Mutating an antibody against the molybdopterin synthase sulfur carrier subunit

A lone tryptophan, set in a helix, marked one side of the site on the target, the molybdopterin synthase sulfur carrier subunit from Alphaproteobacteria. The site also took in strands bearing hydrophobic side chains and a glycine-rich tail. The binder was an antibody Fv. All structures and binding effects described here were computed from modelled interfaces, not measured.

Target sequence: MKLLYFAWIRDDIGLDGEEISLPDGVKTVGELITLLKSRGDSYERGLRASEELKVAVNLEYANLDTPISDSDEVAFFPPVTGGKND

Starting antibody: VH: EVQLVQSGAEVKKPGSSVKVSCKASGGTLKLEAISWVRQAPGQGLEWMGAISPLMDTTNYAQKFQGRVTITADESTSTAYMELSSLRSEDTAVYYCARSESNSVYLEYWGQGTLVTVSS VL: NFMLTQPHSVSESPGKTVTISCTRSSGSIGSNFVQWYQQRPGSAPTTVIYEDNKRPSGVPDRFSGSIDSSSNSASLTISGLKTEDEADYYCQSNEDGTVILIFGGGTKLTVL

A model of the two together, with the target as the first chain:
């Protein structure tokens, strides 16, 4: 699975993207976000407000319930509010 | 390398329309936003609007609402800005600028297109 | 909507430090990110600061950005001034909760 990180998400995580092997138990965008946030403080900070983040799966706009597979490309963008945390 | 290349200078009569193109390279236009910013001679920068293809949204500054149309052709990686009912006050350099989707940071700028409106 | 107010012009000698202010008329400057653009005569703008205080690759570290909540303003600071820094500088923010951009009026920097 290919992951892409944009804007302050990229800056917080410290990567513009990465490749991972998707664990068998992770089947949705929401579960993927939970997995990524468990990797450390940089991911938890970068993926904050996960229900408001914008996500694309294979260049298509997605939501937390969107199914994913290990062959997918998943991109993460800030919330529509411009992404600045108060 | 990211580049934005704009169409050439135009001379227009009052009451006509102009359509300026902005060809993007070095990225995926679907994941980006293209803003249009103009600058009248000796004046400051003025944001006109933007298109975000992934979000399927177009936003316009209130001043230009009803006169400006911003579109994108993802197959050619080209954005367009059309300004109608031209007046002499619309004489300006028109820039396109590129950001990531939902970002407010105009990271890369085109070279500008001079549009002159004169009788 | 709000306005961003910048001084019309500032000047300073080579090697010195200059600060250009950008004051928000209503609401909080801290609610949204502030960008700074440099425009040399006859050229397109280029970014020198994004997201309040970050520099794009290739921008020297003598350019810095800051936010001051008490004065409701952003600042661009240029230390070690060089003659090549002579340009127009624009701050930019956005309306709260939107991608609608607002530019400051611009500041002409003269390096004497």
């Amino acid at each position: 699975m290919k992951l892409l990180y944009f804007a302050w998400i990229r800056d917080d995580i410290g990567l513009d993207g990465e490749e991972i092997s998707l664990p068998d138990g992770v089947k949705t965008v929401g579960e993927l976000i939970t997995l990524l946030k468990s990797r450390g403080d940089s991911y938890e900070r970068g993926l904050r407000a996960s229900e408001e983040l914008k996500v694309a799966v294979n260049l298509e706009y997605a939501n937390l319930d969107t199914p994913i597979s290990d062959s997918d490309e998943v991109a993460f963008f800030p919330p529509v509010t411009g992404g600045k945390n108060d | 390398e990211v580049q934005l290349v704009q169409s050439g200078a135009e001379v227009k009569k009052p009451g006509s329309s102009v359509k300026v193109s902005c060809k993007a390279s070095g990225g995926t236009l679907k994941l980006e936003a293209i803003s249009w910013v103009r600058q009248a001679p000796g004046q400051g920068l003025e944001w006109m609007g933007a298109i975000s293809p992934l979000m399927d949204t177009t936003n316009y500054a209130q001043k230009f609402q009803g006169r400006v149309t911003i579109t994108a052709d993802e197959s050619t990686s080209t954005a367009y800005m059309e300004l109608s009912s031209l007046r002499s006050e619309d004489t300006a350099v028109y820039y396109c600028a590129r950001s990531e989707s939902n970002s407010v940071y105009l990271e890369y700028w085109g070279q500008g297109t001079l549009v002159t409106v004169s009788s | 909507n709000f306005m961003l107010t910048q001084p019309h012009s500032v000047s300073e000698s080579p090697g010195k430090t200059v600060t250009i202010s950008c004051t928000r008329s209503s609401g909080s400057i801290g609610s949204n990110f502030v960008q700074w653009y440099q425009q040399r005569p006859g050229s397109a703008p280029t970014t020198v600061i994004y997201e309040d205080n970050k520099r794009p690759s290739g921008v020297p570290d003598r350019f810095s950005g800051s936010i001051d909540s008490s004065s409701n303003s952003a600042s661009l600071t240029i230390s070690g001034l060089k003659t090549e820094d002579e340009a127009d500088y624009y701050c930019q923010s956005n309306e709260d909760g939107t991608v609608i951009l607002i530019f400051g009026g611009g500041t002409k920097l003269t390096v004497l």

Antibody residues carry H: for the heavy chain or L: for the light chain and are numbered sequentially along each; residues without a prefix belong to the target. At the start, H:Leu31, H:Leu54 and H:Ser101 gathered around Phe77, H:Glu100 paired with Arg10, and the light chain met Asp11 and Lys84. Each candidate was made from the incumbent, the best design up to that point.

H:L31R + H:N102I was predicted to diminish binding. H:Leu31 had rested against Phe6, Leu59 and Phe77, while H:Asn102 had hydrogen-bonded to the Pro78 backbone. The candidate could not be placed reliably, so its contacts were unknown. A charge in a hydrophobic patch and the removal of a hydrogen-bonding amide were both plausible costs. The starting design remained the incumbent.

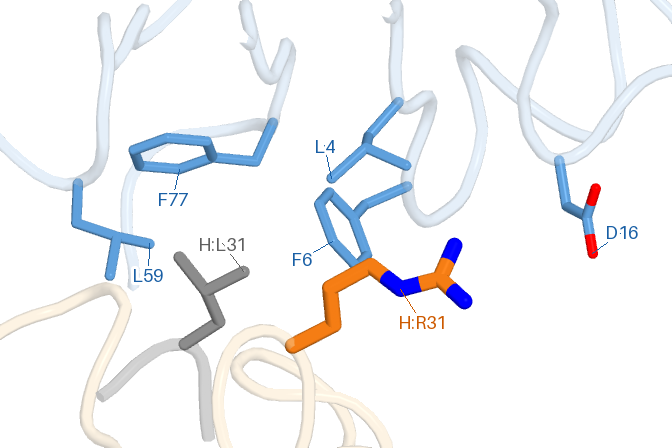
H:L31R near Phe6, Leu59 and Phe77, with the old side chain gray, the new one orange and target residues blue. Only one of the repeated predictions is pictured each time, with dashes for its possible hydrogen bonds; the description keeps to bonds found in a majority of the models.

H:M55F + L:N32S gave a predicted gain and became the incumbent. In CDR-H2, H:Phe55 lay against Lys54 and Tyr61 as methionine had, and a rigid ring may have suited those neighbours better. L:Ser32 gave up a backbone hydrogen bond to Lys84, but L:Tyr50 gained a hydrogen bond to Asp11 and L:Glu51 met Trp8. Neither mutation could be credited alone.

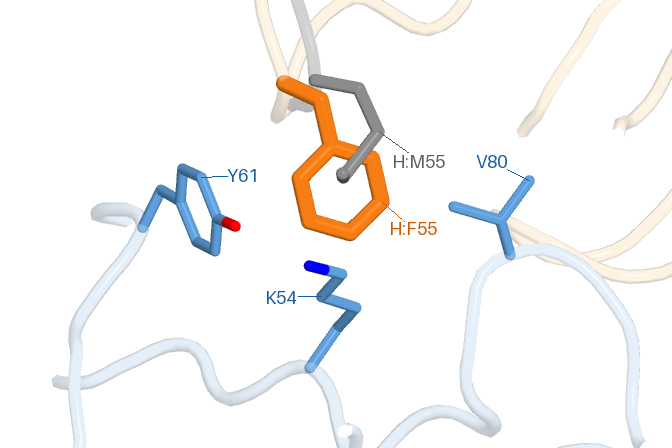
H:M55F beside Lys54, Tyr61 and Val80.

With H:F55M + L:D52N, predicted affinity fell. Methionine kept the ring's partners, but neutralizing L:Asp52 in CDR-L2 removed its salt bridge to Lys84 and left an asparagine that only grazed Gly83. L:Phe33 shifted from Lys84 to Gly83, and H:Asn102 lost its bond to Pro78, suggesting a less secure hold on the tail.

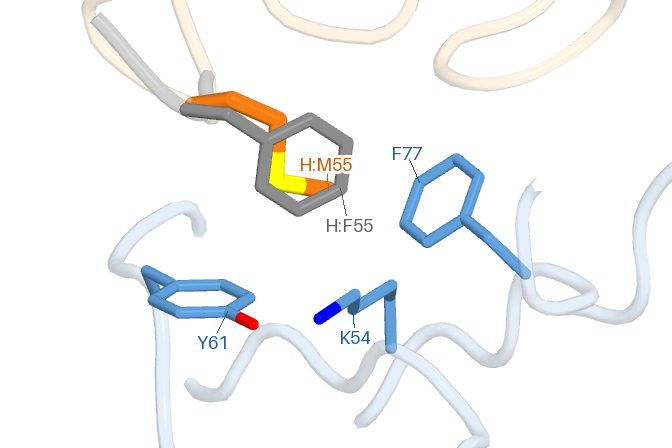
H:F55M with Lys54, Tyr61 and Phe77.

H:F55M + H:V104T underperformed in silico. H:Thr104 reached Gly82, where valine had made no lasting contact, and methionine again met Lys54 and Tyr61. Elsewhere, H:Lys30 lost a hydrogen bond to the Leu59 backbone, and L:Phe33 and L:Glu51 left Trp8. The reversion shared with the previous candidate hinted that H:Phe55 was worth keeping.

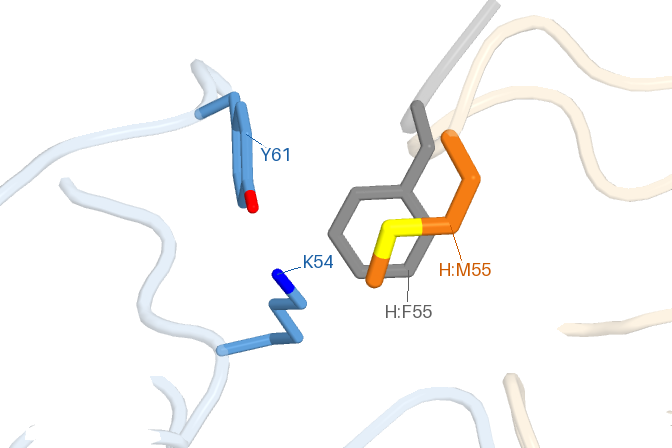
H:F55M next to Lys54 and Tyr61.

The candidate H:N102F + H:S103M was predicted to bind more weakly. In CDR-H3, phenylalanine traded the hydrogen bond to Pro78 for packing against Lys54, Phe77 and Val80, and methionine settled onto Ala7. The light chain lost its Trp8 contacts and the bond from L:Tyr50 to Asp11. Added hydrophobic contact apparently did not repay those losses.

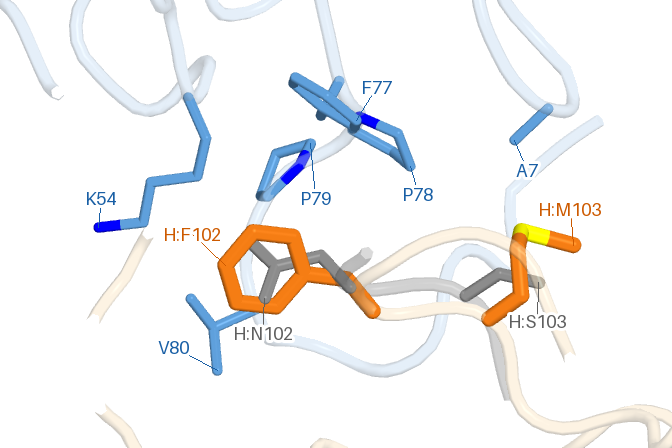
H:N102F + H:S103M among Ala7, Lys54, Phe77, Pro78 and Val80.

H:E32Y + H:E100D was predicted to boost binding greatly, and both mutations were carried forward. In CDR-H1, H:Tyr32 leaned on Phe6, whereas glutamate had found no steady partner. H:Asp100 preserved the Phe6 contact, the hydrogen bond to the Ala7 backbone and the salt bridge to Arg10. Aromatic packing and a shorter, less flexible acid may both have helped.

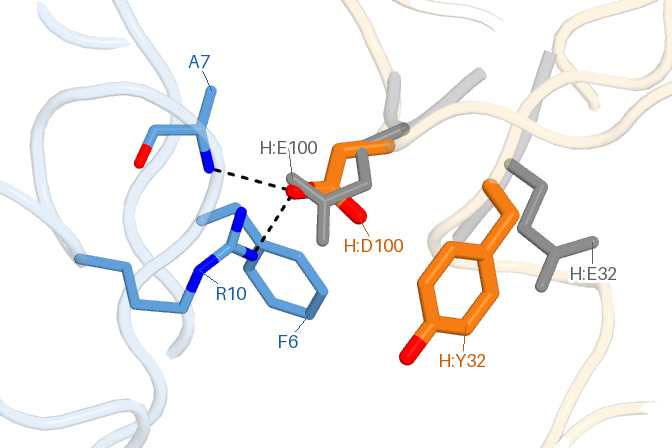
H:E32Y + H:E100D with Phe6, Ala7 and Arg10.

H:Y32W + L:T98V brought a large predicted loss. Tryptophan still touched Phe6, but H:Asp100 lost its salt bridge to Arg10, perhaps because the bigger ring disturbed its surroundings. In CDR-L3, the mutation merely exchanged glancing contact with Thr81 and Gly82 for a brush with Val80.

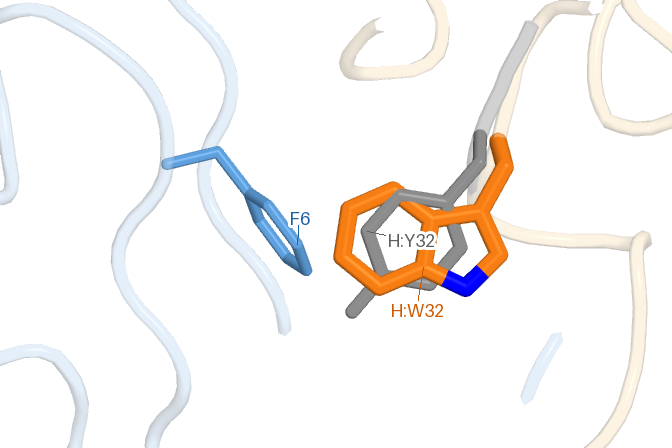
H:Y32W beside Phe6.

Predicted affinity fell sharply with H:S101G + L:F33W. Glycine lost most of serine's contact with Phe77 and may have loosened CDR-H3. In CDR-L1, tryptophan kept Lys84 and added a hydrogen bond to the Gly82 backbone, but gave up phenylalanine's packing against Trp8 and Gly83. Either mutation could have been responsible.

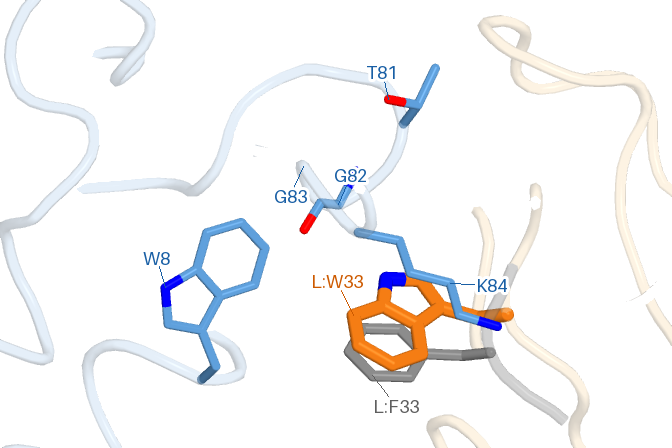
L:F33W near Trp8, Gly82, Gly83 and Lys84.

H:D100E + H:S101L was predicted to diminish binding. Glutamate retained the partners of aspartate, and leucine lay against Phe77 as serine had. The visible loss was the hydrogen bond between L:Tyr50 and Asp11, so contacts at the mutated positions did not explain the result.

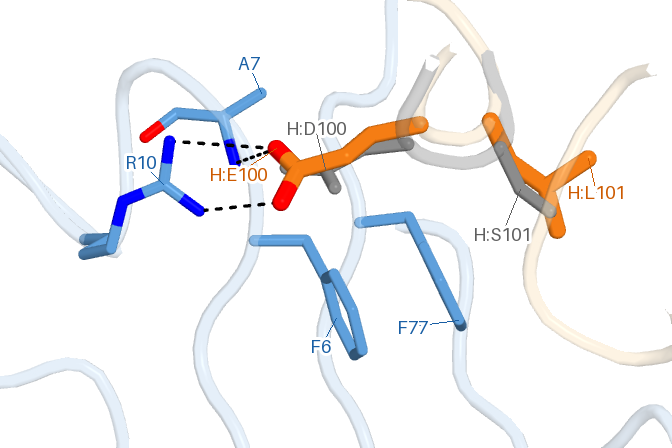
H:D100E + H:S101L with Phe6, Ala7, Arg10 and Phe77.

H:F55M + H:S103L underperformed in silico by a wide margin. Methionine held Tyr61 but moved from Lys54 to Val80, and leucine lost even the faint touch that H:Ser103 had made on Ala7. H:Leu54 left Glu60, and H:Asn102 no longer bonded to Pro78. These losses seemingly outweighed any relief from L:Glu51 no longer lying near the like-charged Asp11.

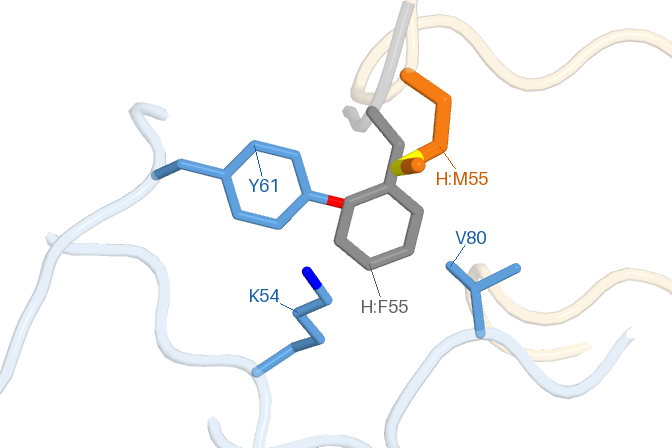
H:F55M alongside Lys54, Tyr61 and Val80.

The candidate carrying H:Y32N + H:N102V was predicted to bind far more weakly. It removed both the ring that had covered Phe6 and the amide that had bonded to Pro78. Modelling gave no trustworthy arrangement of the complex, so blaming those missing interactions was only an inference.

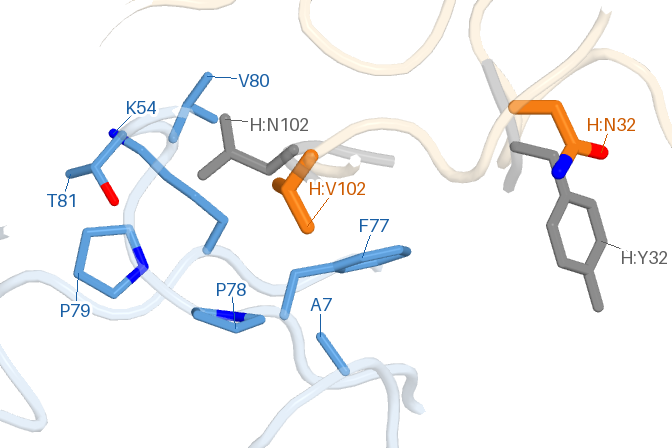
H:Y32N + H:N102V with Ala7, Phe77, Pro78 and Val80.

For H:A33L + H:D100E, the predicted loss was large. Neither H:Ala33 nor its replacement made steady contact with the target, though leucine may have crowded the antibody's own loops. Glutamate kept its bonds to Ala7 and Arg10 but slipped off Phe6. The result again fitted a preference for the shorter acid without isolating it.

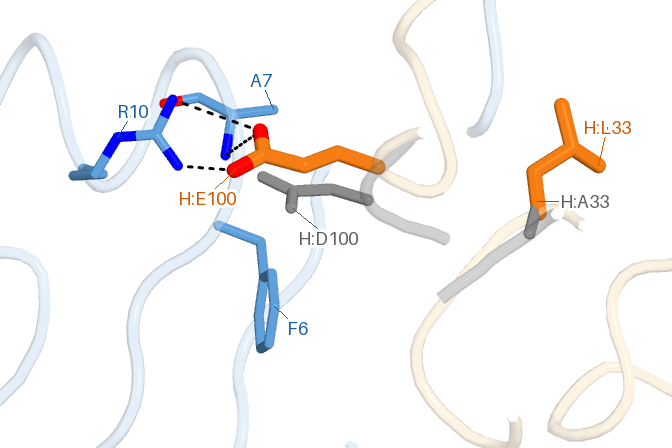
H:A33L + H:D100E near Phe6, Ala7 and Arg10.

H:Y32W + L:T98R was predicted to diminish binding greatly. Tryptophan stayed on Phe6, and arginine only skimmed Val80. Although H:Phe55 gained Phe77, H:Leu31 lost Phe6, H:Leu54 lost Tyr61, and L:Tyr50 lost its bond to Asp11. H:Trp32 again looked too bulky, but both candidates bearing it had also replaced L:Thr98.

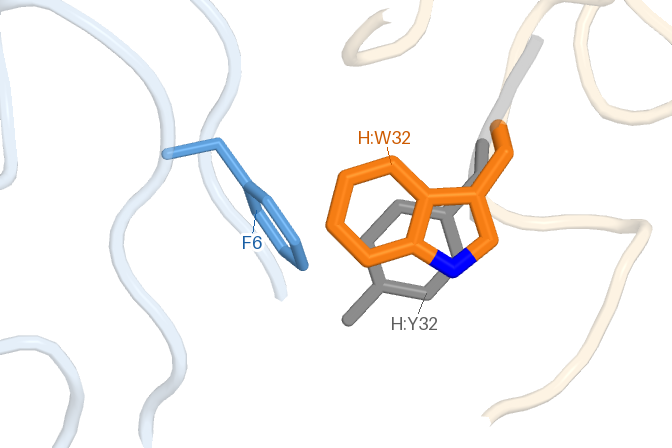
H:Y32W shown with Phe6.

With H:K30E + H:S101V, predicted affinity fell steeply. H:Lys30 had lain along Leu59, bonded to its backbone and formed a salt bridge with Glu60. Glutamate did none of this, probably because Glu60 repelled it. Valine kept the Phe77 contact, but H:Leu31 left Phe77 and H:Leu54 left Glu60 and Tyr61. A new salt bridge from H:Glu107 to Arg10 did not compensate.

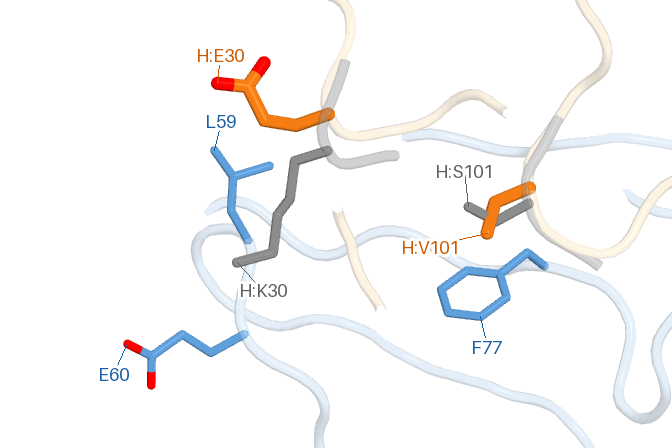
H:K30E + H:S101V with Leu59, Glu60 and Phe77.

H:N102Y + L:F33R produced a large predicted loss, and its position on the target was too uncertain for contacts to be read. In the incumbent, H:Asn102 had bonded to Pro78 and L:Phe33 had nestled against Trp8, Gly83 and Lys84. Tyrosine probably could not reproduce the amide's geometry, and arginine may have brought positive charge too near Lys84.

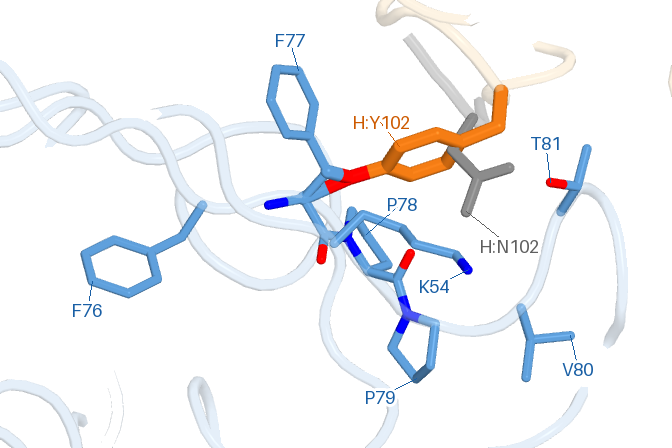
H:N102Y among Lys54, Phe77, Pro78, Val80 and Thr81.

H:V104T + L:V99W outperformed the incumbent in silico and replaced it. In CDR-L3, tryptophan reached Thr81, where valine had lacked a steady contact. H:Thr104 only brushed Thr81 and Gly82, much as valine had brushed Gly82. The new packing on the tail made tryptophan the likelier contributor, although threonine's share remained unknown.

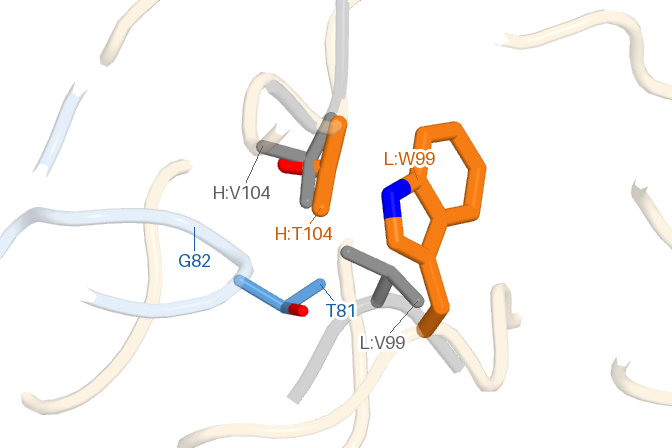
H:V104T + L:V99W beside Thr81 and Gly82.

H:L31Y + H:Y105L was predicted to bind more weakly. H:Tyr31 kept leucine's contacts with Phe6, Leu59, Ala75 and Phe77, while adding Leu4 and a hydrogen bond to Glu73. H:Leu54 lost Glu60, but the contacts otherwise offered little explanation. Neither H:Tyr105 nor its replacement engaged the target, so any cost there may have arisen within the antibody.

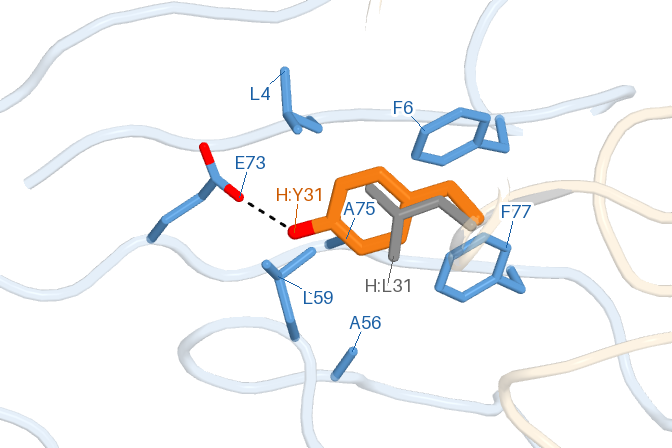
H:L31Y with Leu4, Phe6, Leu59, Glu73, Ala75 and Phe77.

H:S101G + H:Y105L led to a large predicted loss. Glycine again retained only a trace of the Phe77 contact, and H:Leu105 stayed clear of the target. Both candidates with H:Gly101 had now fared very poorly, suggesting that serine supplied useful packing or restrained the loop.

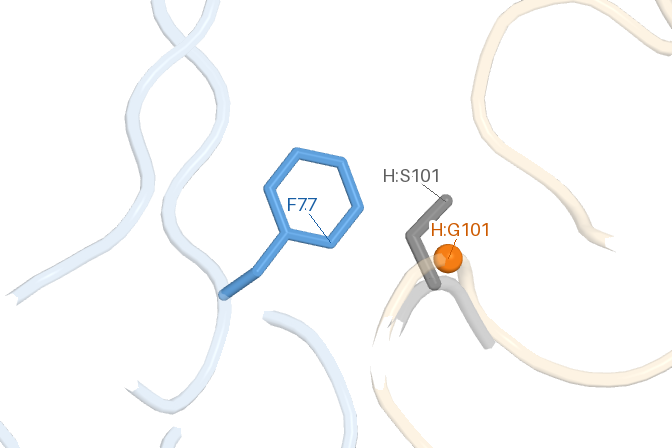
H:S101G next to Phe77.

The best design overall combined H:E32Y + H:M55F + H:E100D + H:V104T + L:N32S + L:V99W. It was predicted to bind far more tightly than the starting antibody, and its interface was modelled with confidence.

Final antibody: VH: EVQLVQSGAEVKKPGSSVKVSCKASGGTLKLYAISWVRQAPGQGLEWMGAISPLFDTTNYAQKFQGRVTITADESTSTAYMELSSLRSEDTAVYYCARSDSNSTYLEYWGQGTLVTVSS VL: NFMLTQPHSVSESPGKTVTISCTRSSGSIGSSFVQWYQQRPGSAPTTVIYEDNKRPSGVPDRFSGSIDSSSNSASLTISGLKTEDEADYYCQSNEDGTWILIFGGGTKLTVL

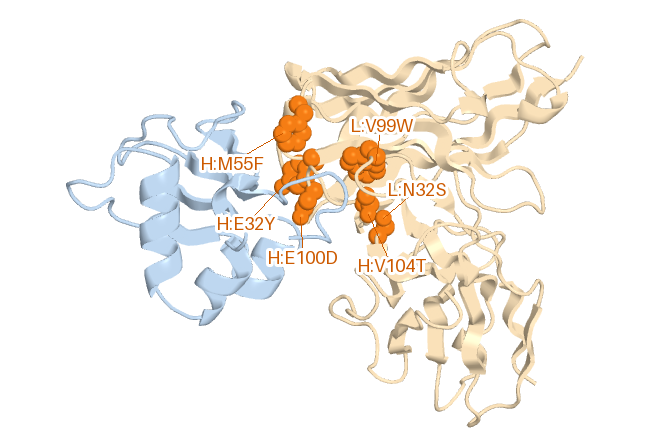
The whole final complex, with the target pale blue, the antibody pale orange and side chains that differ from the start as orange spheres.

Because mutations came in pairs, preferences at single positions remained inferences. On the target's strands, the predictions favored hydrophobic side chains of fitting size: H:Leu31 and H:Leu54 around Phe77, H:Tyr32 on Phe6, and H:Phe55 against Lys54 and Tyr61. In CDR-H3 they favored short polar residues, with H:Asp100 holding Ala7 and Arg10, H:Ser101 against Phe77, and H:Asn102 bonding to the Pro78 backbone. Around that core they favored complementary charges, namely H:Lys30 near Glu60, L:Asp52 at Lys84 and L:Lys54 at Asp11. Light-chain aromatics completed the interface, with L:Phe33 on Trp8 and Lys84, L:Tyr50 at Asp11, and L:Trp99 on Thr81.

The predictions went against candidates that put charge into the hydrophobic patches, removed or reversed a complementary charge, enlarged H:Tyr32 to tryptophan, or exchanged H:Ser101, H:Asn102 or H:Ser103 for hydrophobic or aromatic residues. They also disfavored those with glycine in place of H:Ser101, or leucine in place of H:Ala33 or H:Tyr105 away from the target. Above all, they favored added aromatic packing that left the short polar contacts of CDR-H3 intact.